# Mutating an antibody Fv against a Christensenella A/B barrel protein

The target is a stress responsive A/B barrel domain protein from Christensenella.

Target sequence: MVRHIILWNIREEIAGVERVRVKEAMKRELEGLRGKIDGLLELEVVTRPLPSCNADVMLKSVFTDAQALADYIVHPEHKRVGQEFVRPVVCNRMCMDYEE

Starting antibody Fv: VH: EVKLHQSGAELVNPGASVKISCKAPGYSPVLPYIEWVKQRPGHGLEWIGEINLNNGETNYNEKFKDKATFTADTSSNTAYMQLSSLTSDDSAVYYCAKIGELYWGQGTTVTVSS VL: DIELTQSPSSMYASLGERVTITCKASQDINEYLNWFQQKPGKSPKTLIYHADKLMDGVPSRFSGSGSGQDYSLIISSLEFEDMGIYYCLQNNQLPFTFGGGTKLELK

The site comprises a loop from Glu12 to Gly16, the following helix bearing Val17, Glu18, Arg21 and Val22, and a largely hydrophobic patch at Phe85, Pro88 and Val89. Target residues have no prefix, while H: and L: mark the binder's heavy and light chains, each numbered sequentially. All structures and effects on binding are computed by a model rather than measured.

In the starting design, CDR-H1 covers the hydrophobic patch and H:Glu50 forms a salt bridge with Arg21. The light chain lies along the loop and meets the helix at Val17.

## Round 1: H:Pro29Asn/H:Tyr33Asn/H:Glu50Leu

H:Pro29Asn/H:Tyr33Asn/H:Glu50Leu gives a far poorer predicted binder than the starting design. Originally, the proline rests against Glu84 and Phe85, while the tyrosine and glutamate both hold Arg21. The variant cannot be placed reliably, so its contacts are unknown, but removing both partners of the arginine is plausibly costly.

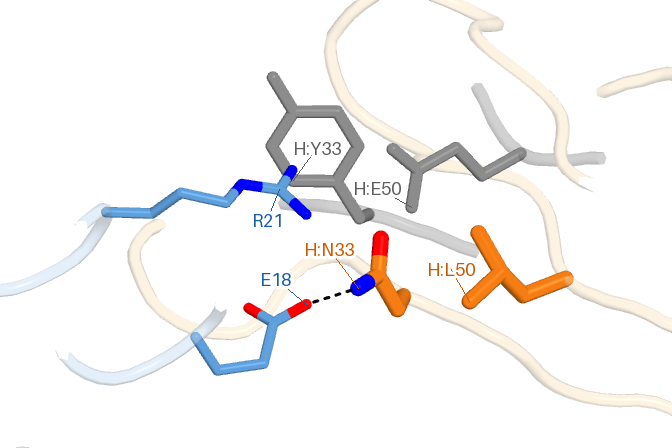
H:Tyr33Asn/H:Glu50Leu near Glu18 and Arg21, with old side chains gray, new ones orange and target residues blue. Each close-up shows one of several predicted models, with close polar atoms joined by dashes; only those that persist from model to model count as bonds in the text.

## Round 2: H:Tyr27His/L:Tyr49Arg/L:Asn91Tyr

The combination H:Tyr27His/L:Tyr49Arg/L:Asn91Tyr comes out behind the start in the prediction. L:Tyr91 keeps the backbone hydrogen bond to Val17 and adds packing against Ala15 and Gly16. However, L:Arg49 loses the tyrosine's contacts with Glu12 and Glu13 despite its complementary charge. H:His27 gives up a faint contact with Glu84, and CDR-H1 loses packing at Phe85 and Val22. Any of these losses could contribute.

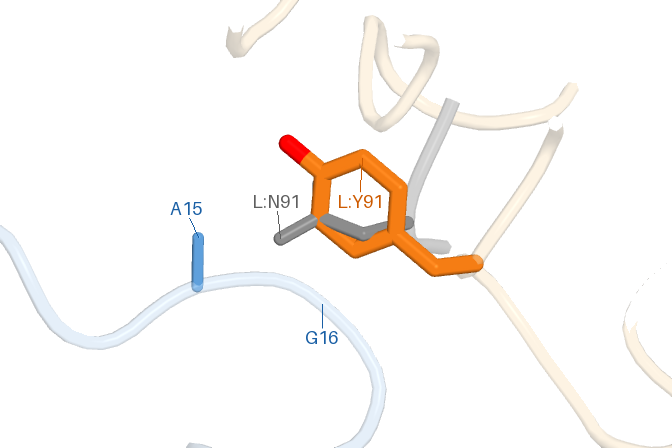
L:Asn91Tyr beside Ala15 and Gly16.

## Round 3: H:Leu31Met

H:Leu31Met scores about level with the start and is not kept. Methionine retains leucine's contacts with Val22 and Val89 and also reaches Ile14, suggesting that this nonpolar surface accepts either hydrophobic side chain.

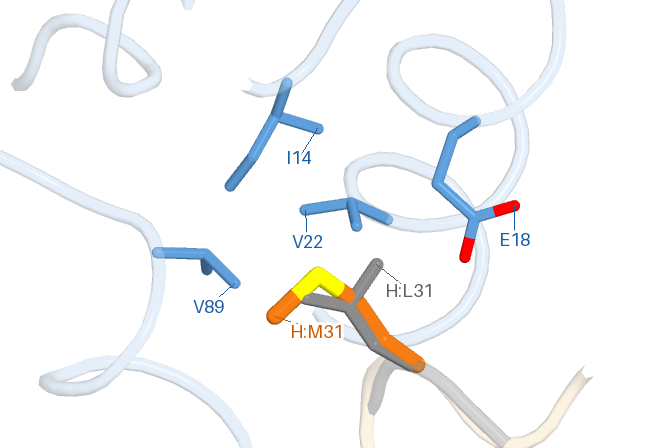
H:Leu31Met among Ile14, Glu18, Val22 and Val89.

## Round 4: H:Pro29Lys

The mutation H:Pro29Lys is computed to be roughly neutral, and proline stays. Lysine still lies against Phe85, but loses the contact with Glu84 and forms no salt bridge to it. The proline ring therefore seems dispensable.

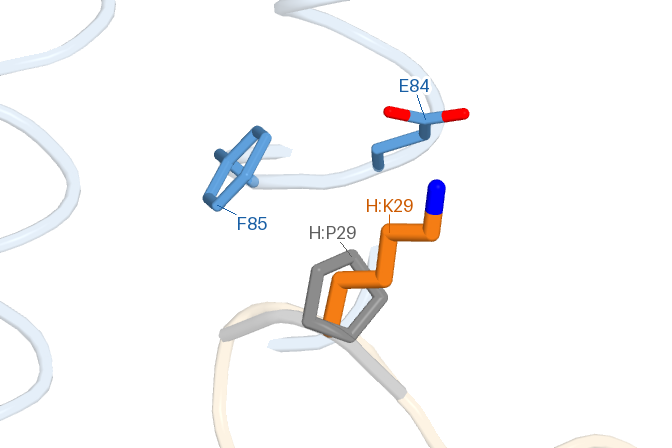
H:Pro29Lys next to Glu84 and Phe85.

## Round 5: L:Tyr49Glu

With L:Tyr49Glu, the design is less likely to bind than the start, by the model. This framework tyrosine lies across Glu12 and Glu13, whereas glutamate only grazes Glu13. CDR-H1 also loses some packing at Val22 and Val89. A small acid probably offers too little surface and the wrong charge for the acidic loop.

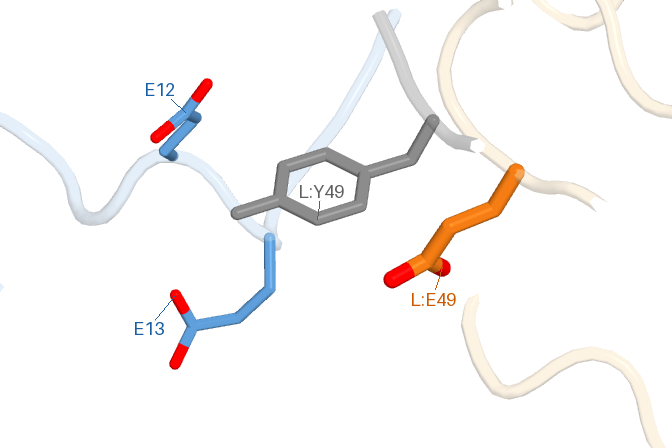
L:Tyr49Glu with Glu12 and Glu13.

## Round 6: H:Tyr33Val/L:Tyr32Arg/L:Tyr49His

H:Tyr33Val/L:Tyr32Arg/L:Tyr49His scores far below the start. Beforehand, H:Tyr33 supports Arg21, L:Tyr32 covers Ala15 and Gly16, and L:Tyr49 meets Glu12 and Glu13. No trustworthy arrangement emerges afterward. The broad tyrosine rings may matter collectively, but their separate contributions are unresolved.

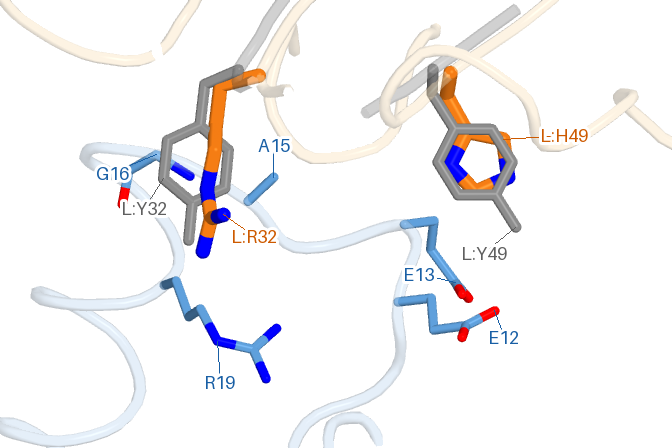
L:Tyr32Arg/L:Tyr49His near Glu12, Glu13, Ala15, Gly16 and Arg19.

## Round 7: H:Asn55Thr

H:Asn55Thr leaves predicted binding essentially unchanged and is not adopted. Neither side chain at this CDR-H2 position makes a lasting contact with the target, which fits the neutral result.

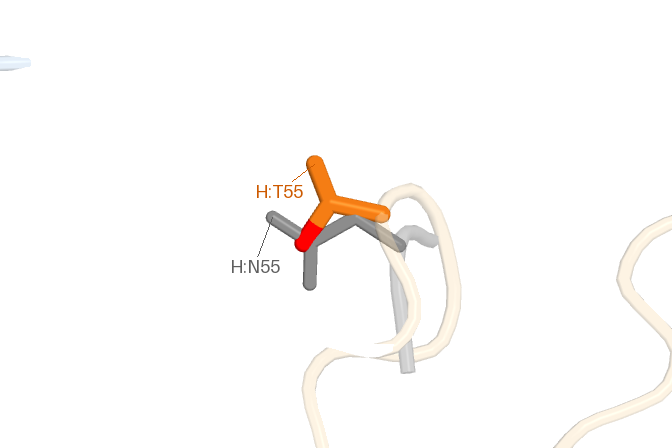
H:Asn55Thr, with no target residue close enough to draw.

## Round 8: L:Asn91Tyr

On its own, L:Asn91Tyr is computed to be strongly unfavorable relative to the start. The asparagine's backbone hydrogen-bonds to that of Val17, but the variant has no dependable placement. A bulky ring may fit poorly here, although the bond survives the same mutation in round 2. The contacts do not explain why that combination suffers less.

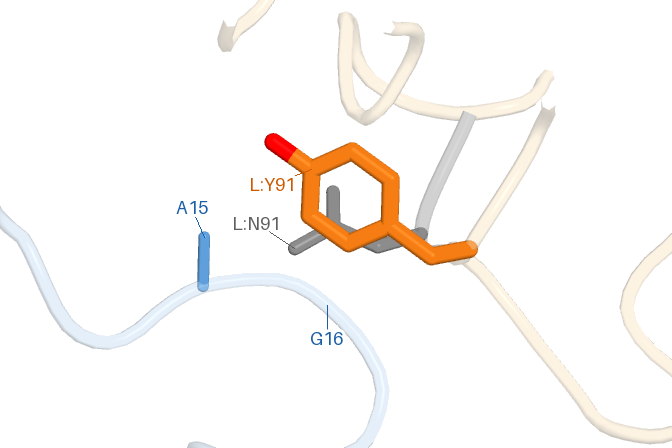
L:Asn91Tyr in the vicinity of Ala15 and Gly16.

## Round 9: H:Ile99Leu/L:Leu33Val/L:Gln93Glu

H:Ile99Leu/L:Leu33Val/L:Gln93Glu yields a better predicted binder and becomes the best design so far. None of the old side chains steadily contacts the target, and of the new ones only L:Glu93 brushes Val17. Nearby, L:Asn92 gains a backbone hydrogen bond with Val17, while H:Glu35 and H:Glu50 no longer sit close to the like-charged Glu18. The benefit may thus come from an indirect adjustment of fit, which cannot be assigned to one mutation.

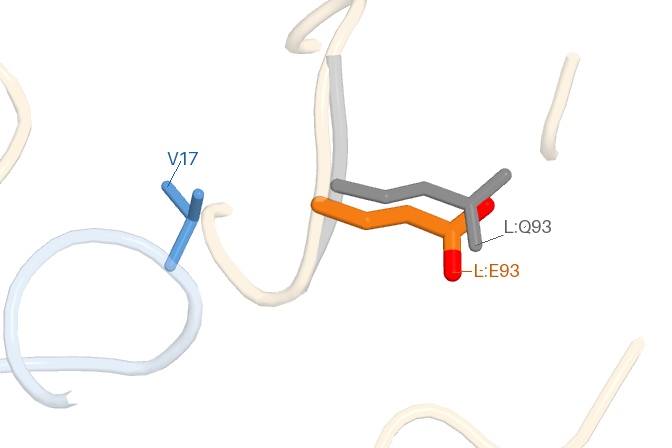
L:Gln93Glu beside Val17.

## Round 10: H:Glu50Arg/H:Gly100Phe/L:Tyr49Phe

Against the best design so far, H:Glu50Arg/H:Gly100Phe/L:Tyr49Phe comes out behind in the prediction. Reversing the charge trades the Arg21 salt bridge for one with Glu18. H:Phe100 presses against Ile14, Ala15 and Glu18, which glycine only skims, and L:Phe49 preserves the tyrosine's packing. The heavy chain gains further contacts with Arg21 and Glu13, but L:Phe96 leaves Val17. The added contacts may come at the expense of a better-fitting arrangement.

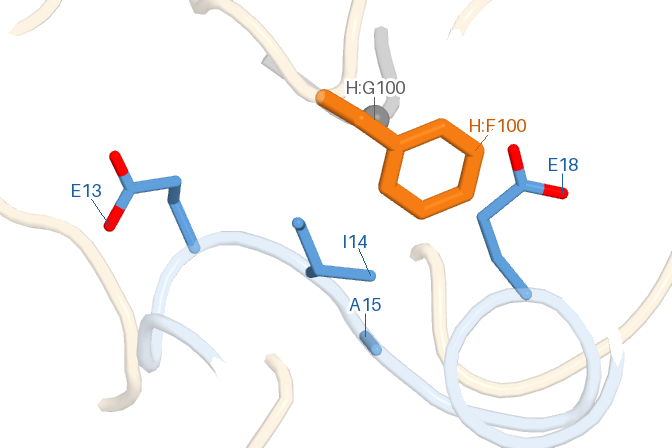
H:Gly100Phe with Glu13, Ile14, Ala15 and Glu18, the old binder laid onto the new pose.

## Round 11: H:Glu101Ala

H:Glu101Ala scores above the best design so far and is carried forward. Neither residue contacts the target steadily, but neighboring H:Leu102 now settles against Glu13. Removing a negative charge from CDR-H3 may ease its approach to an acidic site. The gain comes even though H:Glu35 and H:Glu50 are again close to Glu18.

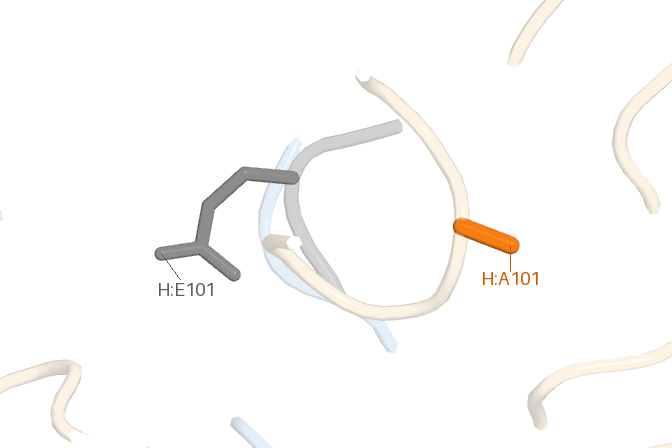
H:Glu101Ala, with the old binder laid onto the new pose and no target residue near enough to draw.

## Round 12: L:Asn92Gly

Adding L:Asn92Gly makes the design more likely to bind, by the model, and the mutation is kept. Glycine lacks the asparagine's backbone bond to Val17 and only lightly meets Gly16 and Val17, while L:Tyr32 loses its hydrogen bond and packing with Arg19. In exchange, L:His50 reaches Ala15, and H:Leu31 replaces H:Val30 against Val22. Glycine's backbone freedom may let the Fv seat better, though the contacts alone do not clearly explain the gain.

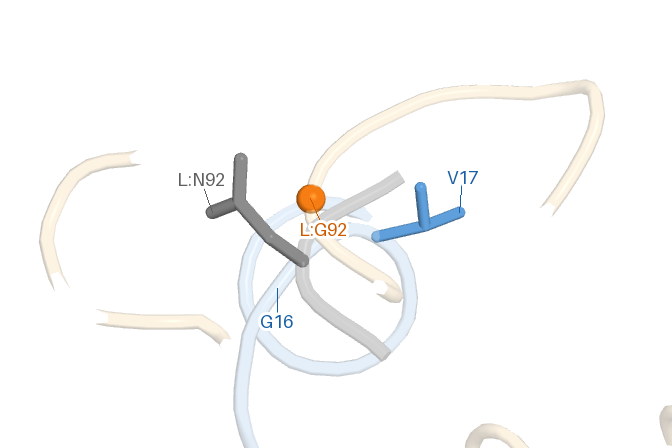
L:Asn92Gly next to Gly16 and Val17.

## Round 13: H:Val30Ile/H:Tyr33Leu/L:Leu94Val

H:Val30Ile/H:Tyr33Leu/L:Leu94Val produces a much poorer predicted binder than the best design so far. H:Ile30 keeps the hydrophobic patch and reaches Val22, while H:Leu31 shifts from Val22 to Glu18. H:Leu33 still touches Arg21, but without an aromatic face, and the shorter L:Val94 largely withdraws from Val17. Since all the replacements are hydrophobic, shape probably matters as well as polarity.

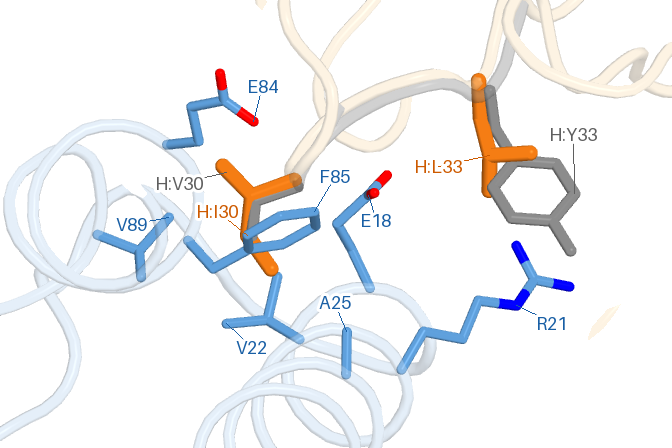
H:Val30Ile/H:Tyr33Leu among target residues including Arg21, Val22, Phe85 and Val89.

## Round 14: H:Glu50Gly/H:Asn59Asp/L:Asn91Thr

The set H:Glu50Gly/H:Asn59Asp/L:Asn91Thr scores far below the best design so far. Arg21 loses its salt bridge with H:Glu50 but acquires others with H:Asp59 and H:Glu35. L:Thr91 keeps the backbone bond to Val17, L:Tyr32 returns to Arg19, and L:His50 leaves Ala15. The new ion pairs apparently fail to compensate, and the source of the loss is not isolated.

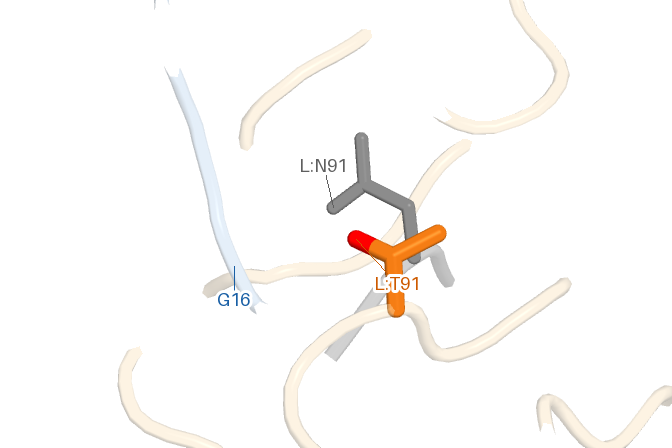
L:Asn91Thr near Gly16.

## Round 15: L:Asn91Ser

In the prediction, L:Asn91Ser falls far behind the best design so far. The backbone bond to Val17 persists and H:Val30 gains contact with Val22, so the contacts do not account for the drop. Together with the tyrosine and threonine variants, this suggests that asparagine's particular shape and polarity matter, perhaps in supporting CDR-L3.

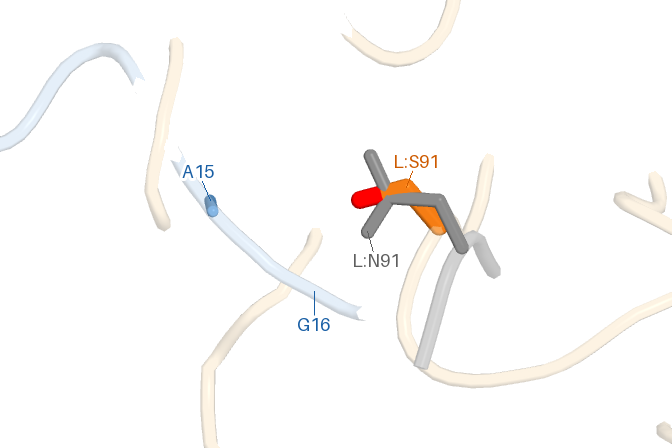
L:Asn91Ser alongside Ala15 and Gly16.

## Round 16: H:Gly100Thr

H:Gly100Thr is computed to be highly unfavorable compared with the best design so far. Threonine lies against Glu18, which glycine scarcely meets, and H:Leu31 moves from Val22 to Glu18. As phenylalanine here also belongs to a poorer variant, CDR-H3 may need glycine's small size or backbone flexibility.

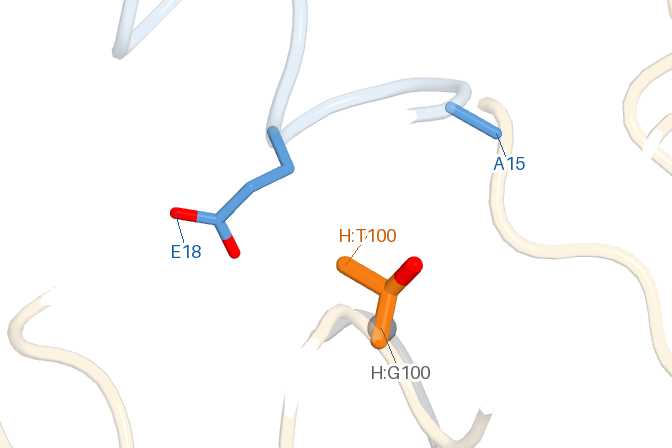
H:Gly100Thr with Ala15 and Glu18.

## Round 17: H:Leu31Asn

By the model, H:Leu31Asn is far less likely to bind than the best design so far. Leucine nestles against Ile14, Val22 and Val89, whereas asparagine merely grazes Glu18. Given the earlier tolerance of methionine, lost hydrophobic packing is the likely cause.

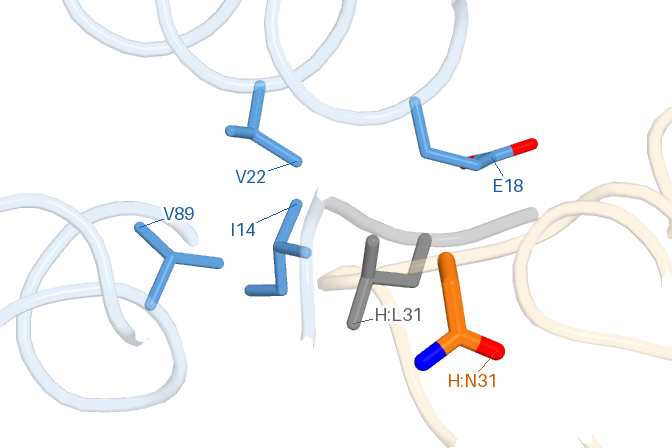
H:Leu31Asn among Ile14, Glu18, Val22 and Val89.

## The resulting design and the target's preferences

The best design overall is that of round 12, a far better predicted binder than the start, with a confidently modelled interface. It carries H:Ile99Leu/H:Glu101Ala/L:Leu33Val/L:Asn92Gly/L:Gln93Glu.

Final sequences: VH: EVKLHQSGAELVNPGASVKISCKAPGYSPVLPYIEWVKQRPGHGLEWIGEINLNNGETNYNEKFKDKATFTADTSSNTAYMQLSSLTSDDSAVYYCAKLGALYWGQGTTVTVSS VL: DIELTQSPSSMYASLGERVTITCKASQDINEYVNWFQQKPGKSPKTLIYHADKLMDGVPSRFSGSGSGQDYSLIISSLEFEDMGIYYCLQNGELPFTFGGGTKLELK

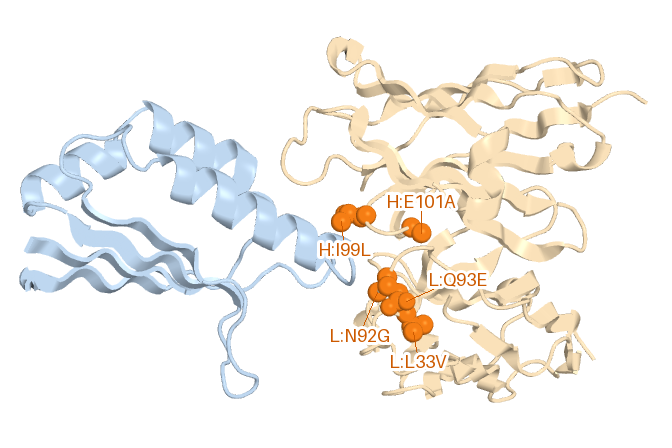
The final complex, with the target pale blue, the binder pale orange and side chains that differ from the start as orange spheres.

The predictions favor hydrophobic cover over the target's nonpolar surfaces: H:Val30 on Phe85, Pro88 and Val89, and leucine or methionine at H:31 against Ile14, Val22 and Val89. In the final model, H:Leu99 also meets Ile14 and Glu18, while L:Leu94 and L:Phe96 cover Val17. Along the loop, aromatic residues are preferred, with L:Tyr32 over Ala15 and Gly16 and L:Tyr49 over Glu12 and Glu13. L:His50 hydrogen-bonds to Glu12, which L:Lys53 also touches. At the helix, the favored design holds Arg21 with H:Tyr33 and H:Glu50, although neither is tested alone, and bonds to the Val17 backbone through L:Asn91.

The predicted gains arise beside these main contacts, notably from alanine in place of an acid at H:101 and from glycine at L:92. The predictions disfavor asparagine at H:31, an acid at L:49, added bulk at H:Gly100 and every tested replacement of L:Asn91. They favor preserving the fit of these central residues over simply adding contacts or salt bridges.